How do you grip a surface where greasy side chains sit right beside charged ones? This site on a bacterial polymerase beta nucleotidyltransferase domain-containing protein mixes leucines and alanines with arginines and glutamates, across helices and an adjoining strand. A binder has to cover the nonpolar parts without stranding charges away from water.

The target sequence: MLKTELCRDDDLIIETLRGALPDLAAIYRFGSTATGQAGKDSDVDIAVLPAAPLDPTFRWTLQERLAVALHRSVDLVDLLQASTVMRMQVLESAILLFDGGPAARLRFETAACSGYARLNEERRAILDQVRREGTVYGR

The starting design, an 88-residue minibinder with three helices: SEEEEEGRREFIKLAEKVLKMAEKEPLDLEKFKSIYKEVLKIRSKIKVLVEENKDDKEAEENLKDIYQEFSLLAKILKRQIDYLERQQ

Backbone model:
């Protein structure tokens, strides 16, 4: 995909989502189109950090509007409702397309990172207990 | 271990600094760059510790997890830096 086409696609993404969602803290493009490994048939992975969790029907409607505008399949993720794993997948590869609230966005991003770190610490504590005591929990 | 605990303490310290900087507008690009460099430096030290602990699988795994956490923080900072540079 040419760089010029990606820039135009990003403008369409920003325009569409800002027009439909007031008070967005952030818009991201992530996945293969953000890492440079996308083919012509790759989905366009888009994530938003909205002011409130999106109604699922409305999120689906926005996803379809983006797909029509971009002439490609789109996966639209609401980061307020995403799992810890999905949040990490987004944050690992994401390009920030729009920053509507840097304080809120950075609070979200660092909290997601810290939540992942806390989960890893808890997992290790359980494993250490198993090694010391021979007890297995949560298997 | 003491290295694992220090790594986690440094992570929390740097993450809190990022949050504090985000509360004051305009965002200070040079401060984000400075923290980014510090994160990369610590991550490099952790990479050395991973190699030094290859014979202790538990320690190696814990240090790799900490390496990944610093990698995520580095990406957060890089994303902010790139966005601010585009605004210039």

None of these binders has been made or tested, so all structures and binding effects are predictions. Each mutant is built from the best design so far and compared with it.

## Leu27Trp and Arg79Val

Pairing Leu27Trp, in the loop after helix 1, with Arg79Val in helix 3 leaves predicted binding about unchanged. Arg79 lies against target Tyr28 and Leu96, hydrogen-bonds to the backbone of Leu91 and Ala94, and forms a salt bridge with Glu109. Valine gives up nearly all of this. However, binder Lys75 takes over the backbone bonds, and the tryptophan reaches target Ala103 as well as Pro102, which may compensate. Neither replacement is kept.

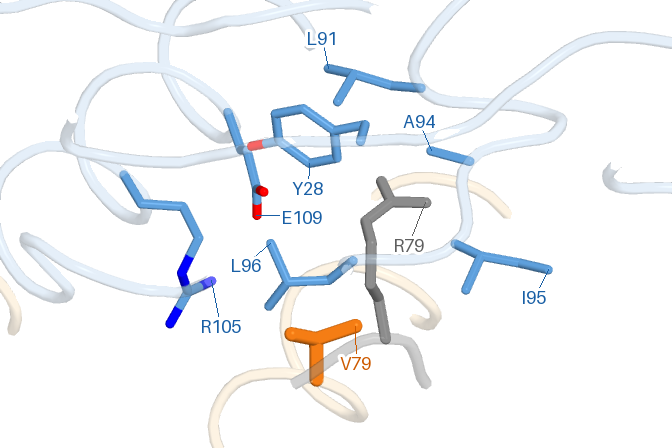
Arg79Val near target Tyr28, Leu91, Ala94, Leu96 and Glu109, with the old side chain gray, the new one orange and target residues blue. In every panel, a dashed line is a polar contact in that particular model; the text goes by what most predictions agree on, which may be fewer bonds.

## Ala22Glu and Arg79Leu

With Ala22Glu in helix 1 and Arg79Leu in helix 3, computed binding goes down sharply. Leucine touches target Ala94, Ile95 and Leu96 but cannot make arginine's polar bonds. Glutamate, like the alanine before it, meets target Leu106, and a charge against that greasy side chain may be costly. Either replacement could be responsible, and both are dropped.

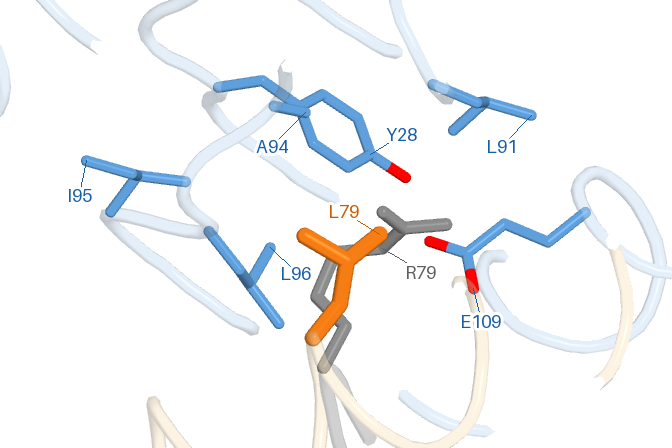
Arg79Leu beside target Ala94, Ile95, Leu96 and Glu109.

## Glu58Asp and Ile76Lys

Glu58Asp and Ile76Lys, both in helix 3, greatly reduce predicted binding. Beforehand, Glu58 pairs with target Arg131, while Ile76 rests against target Glu109, Thr110 and Cys113. The mutant cannot be placed reliably, so its contacts are unknown. Burying a charge at position 76 is a plausible cause, though this pair cannot establish it.

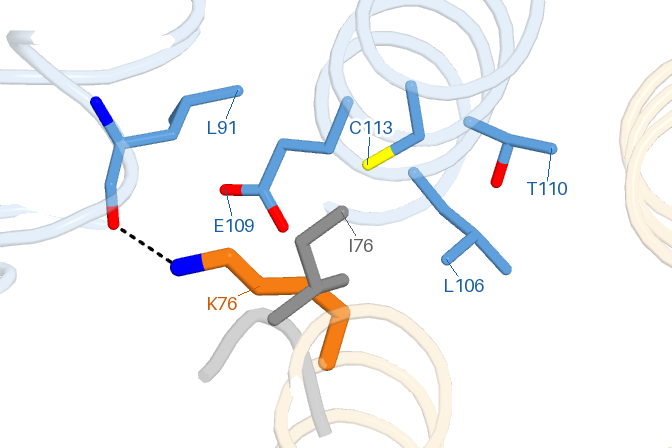
Ile76Lys with target Glu109, Thr110 and Cys113.

## Leu19Ile

Predicted binding is improved by Leu19Ile in helix 1. Leucine touches target Arg107 and Thr110; isoleucine keeps only Arg107, while nearby binder Ala22 gains contact with target Ala103. Branching closer to the backbone may let the helix settle more comfortably. This mutant becomes the best design so far.

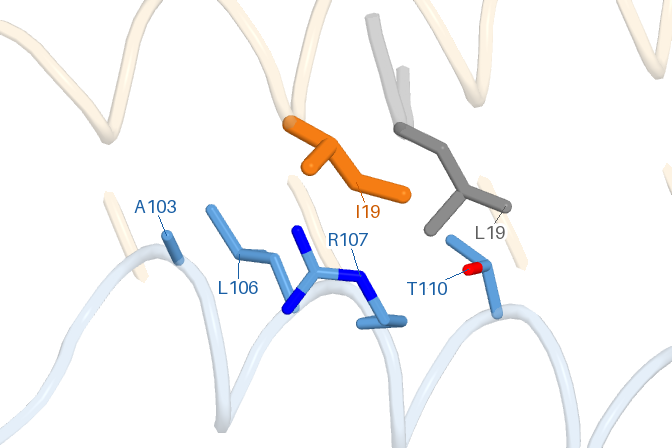
Leu19Ile among target Ala103, Leu106, Arg107 and Thr110.

## Asp65Ser

Asp65Ser in helix 3 makes little difference to computed binding. The aspartate's salt bridge to target Arg124 disappears, and serine only grazes target Asn120. Water competes well for exposed charges, which may be why this bridge is dispensable. Asp65 stays.

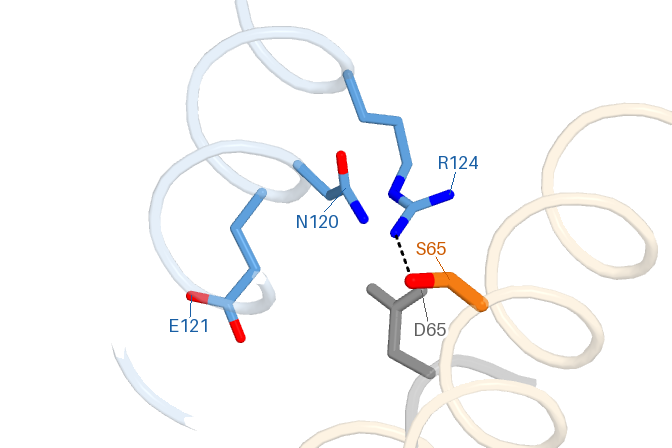
Asp65Ser near target Asn120, Glu121 and Arg124.

## Arg8Gln

Computed binding goes down with Arg8Gln, early in helix 1. Arginine forms a salt bridge with target Glu121, which the shorter, neutral glutamine hardly reaches. This charge pair seems to matter more than the one at binder position 65, and Arg8 is retained.

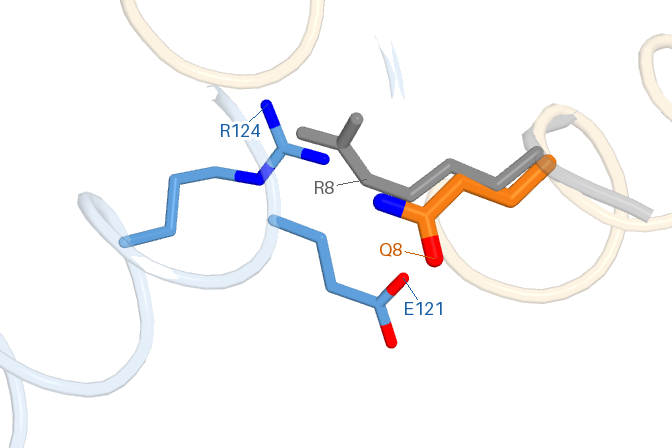
Arg8Gln near target Glu121 and Arg124, with the old binder laid onto the new pose.

## Asp65Glu and Gln80Trp

Together, Asp65Glu and Gln80Trp in helix 3 cut predicted binding steeply. Position 65 trades its bridge to target Arg124 for a hydrogen bond to Asn120. Position 80 loses its hydrogen bond to target Arg105, instead lying against Leu106 and Arg107 and bonding to Thr110.

The binder shifts, and its Ala15, Val18 and Ile19 lose their contacts with that same patch. The bulky indole may be displacing helix 1, although its effect is not isolated. Both replacements are discarded.

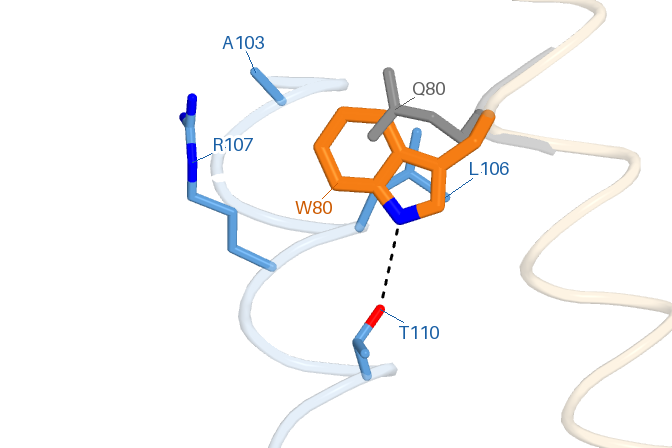
Gln80Trp by target Leu106, Arg107 and Thr110, with the old binder overlaid on the new pose.

## Leu72Lys

Leu72Lys, midway along helix 3, sends computed binding far down. Leucine sits against target Met88, Glu92 and Cys113. Lysine loses Cys113 and gains a salt bridge to Glu92, while binder Glu23 loses its bridge to target Arg107. The new pairing apparently cannot repay the cost of putting a charge in a largely nonpolar spot, and Leu72 stays.

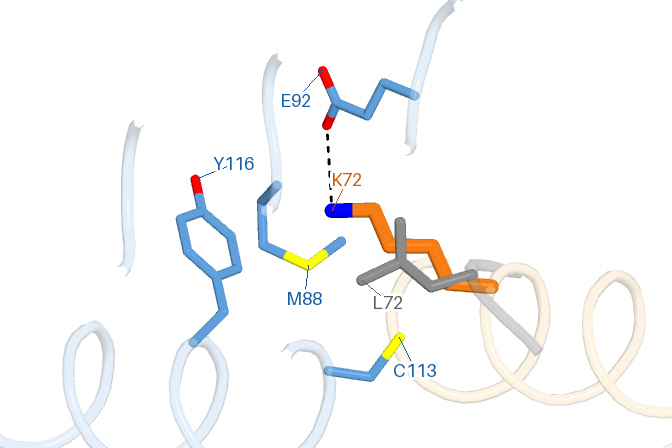
Leu72Lys among target Met88, Glu92, Cys113 and Tyr116.

## Ile76Pro

Predicted binding is greatly reduced by Ile76Pro in helix 3. Proline still touches target Glu109 but gives up isoleucine's contact with Thr110. It also lacks the backbone NH that a helix uses for hydrogen bonding, so it probably strains the binder itself. The isoleucine remains.

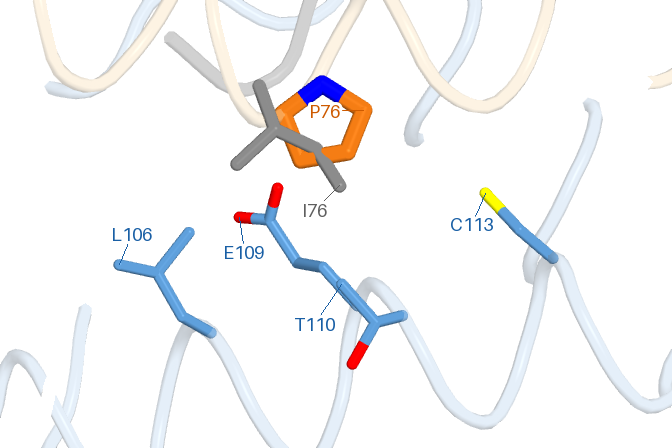
Ile76Pro facing target Leu106, Glu109, Thr110 and Cys113.

## Ile76Lys and Tyr83Leu

Combining Ile76Lys with Tyr83Leu, farther along helix 3, lowers computed binding drastically. Tyr83 covers target Leu96, Phe98 and Asp99 and hydrogen-bonds to the Asp99 backbone, which a leucine side chain cannot do. No trustworthy arrangement emerges for the mutant, and it is dropped. Both mutants containing Lys76 behave this way, which casts suspicion on the lysine without clearing its partners.

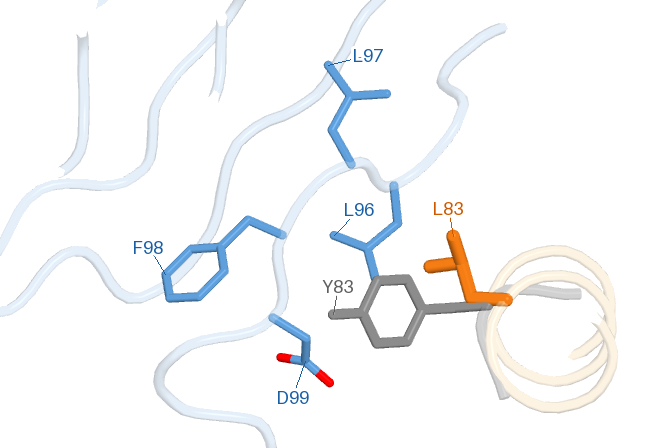
Tyr83Leu by target Leu96, Phe98 and Asp99, with the mutant laid onto the earlier design's pose.

## Leu27Phe

The loop replacement Leu27Phe leaves predicted binding about level. The ring keeps leucine's contact with target Pro102 and adds Ala103. Elsewhere, gains and losses may cancel: binder Gln68 bonds to target Tyr116, for example, but binder Arg8 loses its salt bridge. Phenylalanine is not adopted.

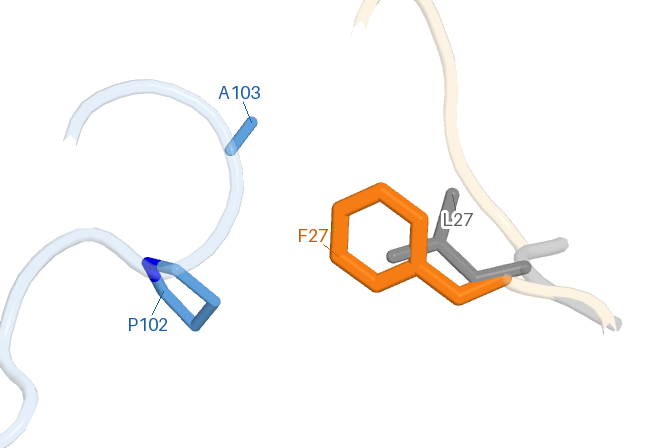
Leu27Phe at target Pro102 and Ala103, with the old binder superimposed on the new pose.

## Ile12Ser and Ser71Thr

With Ile12Ser in helix 1 and Ser71Thr in helix 3, computed binding goes up. Neither position consistently touches the target, before or after, so the contacts do not explain the gain, and neither replacement can take sole credit. Both join Leu19Ile in the best design so far.

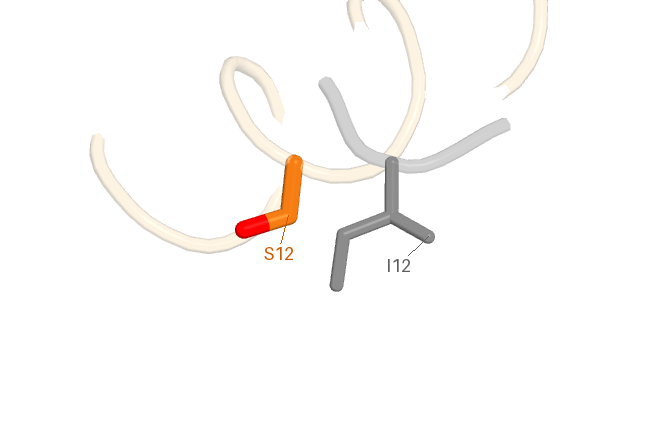
Ile12Ser, with no target residue close enough to draw.

## Leu27Val

Predicted binding is essentially unchanged by Leu27Val in the loop. The shorter valine lets go of target Pro102. Since both a larger ring and a smaller branch are tolerated here, this contact probably contributes little. Leu27 is left in place.

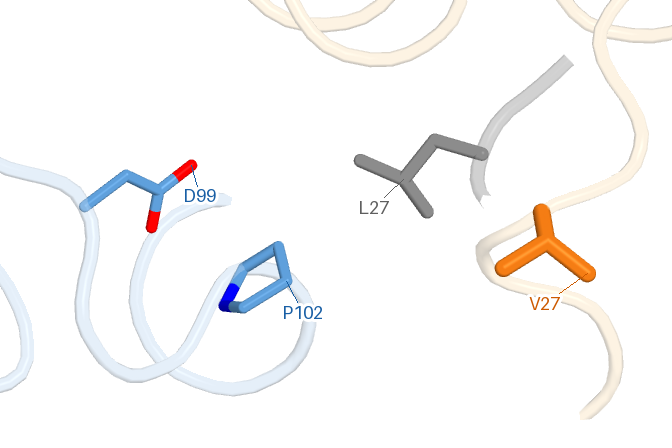
Leu27Val near target Asp99 and Pro102.

## Glu58Gln

Glu58Gln in helix 3 holds computed binding roughly steady. Glutamate sits near the like charge of target Asp128, whereas neutral glutamine only brushes Arg124, Asp128 and Arg131. Any repulsion relieved at this edge appears minor, and the replacement is not kept.

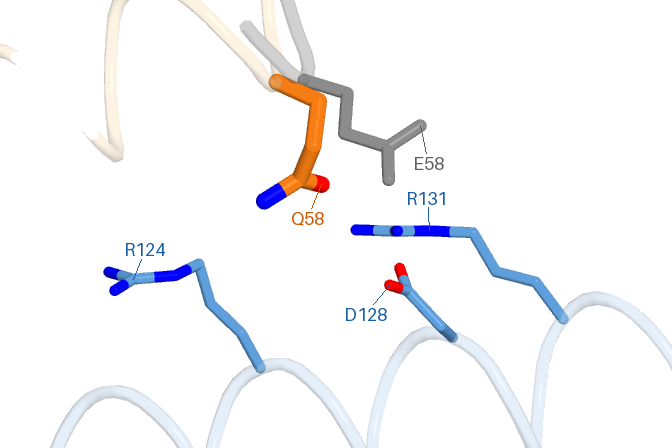
Glu58Gln with target Arg124, Asp128 and Arg131.

## Lys75Ile

Lys75Ile in helix 3 improves predicted binding. Lysine lies against target Glu92 and hydrogen-bonds to its backbone, while isoleucine makes only glancing contact with Leu91 and Glu92, so the local contacts offer no clear explanation. The gain might come from no longer stripping water from a lysine, or from binder Arg8 no longer sitting near the like charge of target Arg124. Isoleucine is carried forward in the best design so far.

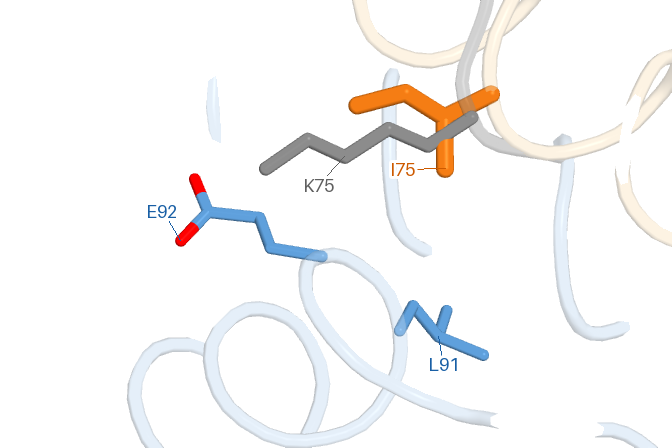
Lys75Ile beside target Leu91 and Glu92.

## Val18Leu

Computed binding stays about the same with Val18Leu in helix 1. Valine rests against target Leu106, and leucine, despite its extra carbon, only skims it. A larger side chain need not fit more closely, and Val18 remains.

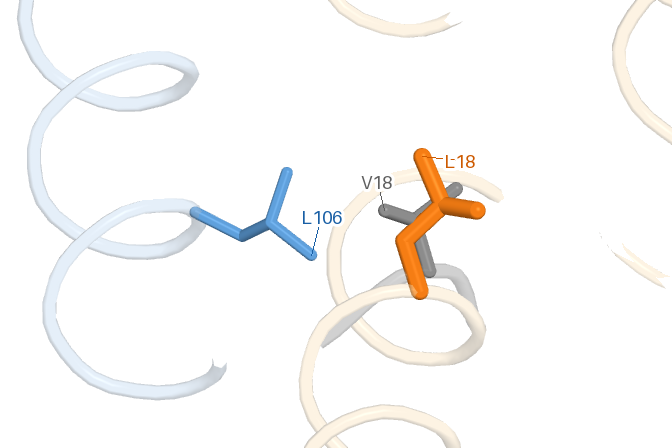
Val18Leu next to target Leu106.

## Gln80Tyr

Gln80Tyr in helix 3 has no clear effect on predicted binding. In place of glutamine's hydrogen bond to target Arg105, tyrosine bonds to Asp99 and spreads over Leu96, Arg105 and Leu106. Meanwhile, binder Val18, Leu27 and Ile76 lose contacts. As with tryptophan, a ring here seems to gain ground at its neighbors' expense. Gln80 stays.

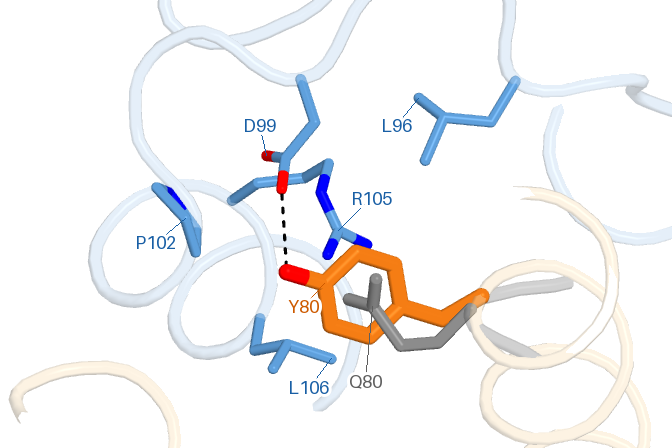
Gln80Tyr among target Leu96, Asp99, Arg105 and Leu106.

## Glu69Met

After Glu69Met in helix 3, computed binding is much as before. Methionine preserves the contact with target Ala117 but loses glutamate's hydrogen bond to Ser114, suggesting that this bond is not essential. The replacement is set aside.

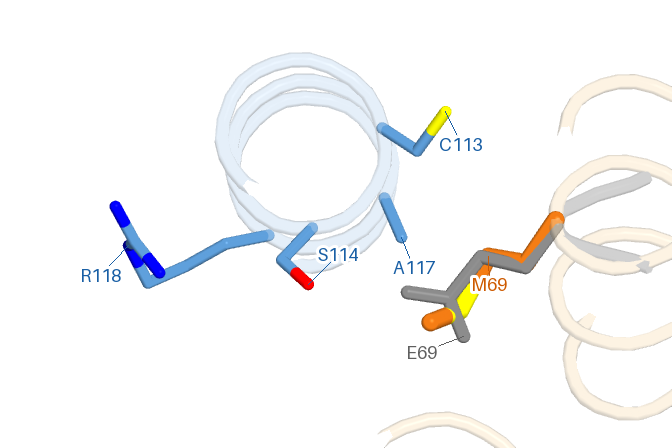
Glu69Met near target Cys113, Ser114, Ala117 and Arg118.

## Glu61Asp and Asn62Lys

The adjacent helix 3 replacements Glu61Asp and Asn62Lys leave predicted binding about unchanged. Aspartate still touches target Arg124 but sits near the negative Asp128, and lysine gives up asparagine's hydrogen bond to Arg124. This end of the interface again looks forgiving, and neither replacement is kept.

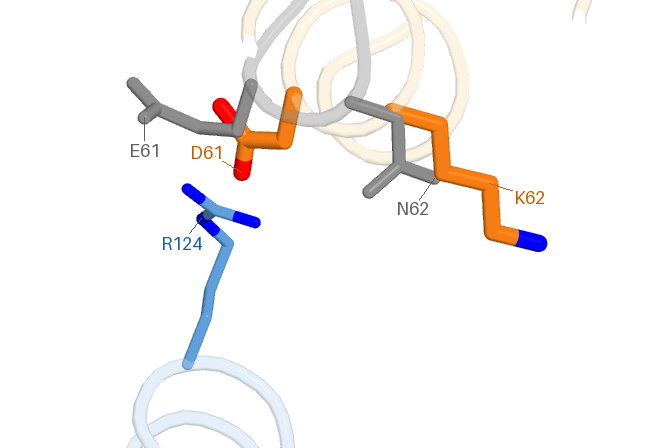
Glu61Asp and Asn62Lys with target Arg124.

## What this target wants

The best design overall carries Ile12Ser, Leu19Ile, Ser71Thr and Lys75Ile, and its predicted binding is greatly improved over the start.

Its sequence: SEEEEEGRREFSKLAEKVIKMAEKEPLDLEKFKSIYKEVLKIRSKIKVLVEENKDDKEAEENLKDIYQEFTLLAIILKRQIDYLERQQ

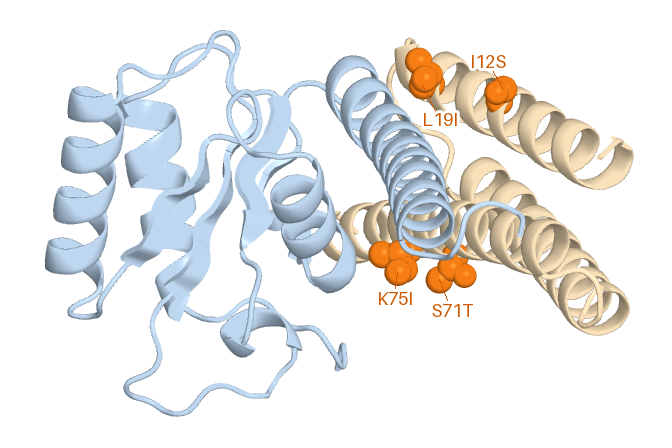
The final complex, with the target pale blue, the binder pale orange and side chains that differ from the start as orange spheres.

The predictions favor a nonpolar center on an unbroken helix 3, with binder Leu72 against target Met88 and Cys113, and binder Ile76 against target Glu109 and Thr110. On helix 1 they favor arginine at 8 to pair with target Glu121, and isoleucine at 19, which joins Val18 and Ala22 in covering the patch around target Leu106. They also prefer isoleucine to lysine at binder position 75, and Ser12 with Thr71, for reasons that remain uncertain.

Binder Arg79, Tyr83 and Arg86 combine side-chain contact with hydrogen bonds to the target's backbone in and near its strand. Their individual worth is not isolated, and one mutant loses Arg79 without a net penalty. Binder positions 27, 58, 61, 62, 65 and 69 each tolerate some change but yield no gain.

The predictions argue against lysine at 72, proline at 76 and probably lysine there too. Glutamate at 22 and tryptophan at 80 are also suspect, though each appears only in a pair. Above all, they favor preserving the fit of the nonpolar center over adding a salt bridge or a large ring that disturbs it.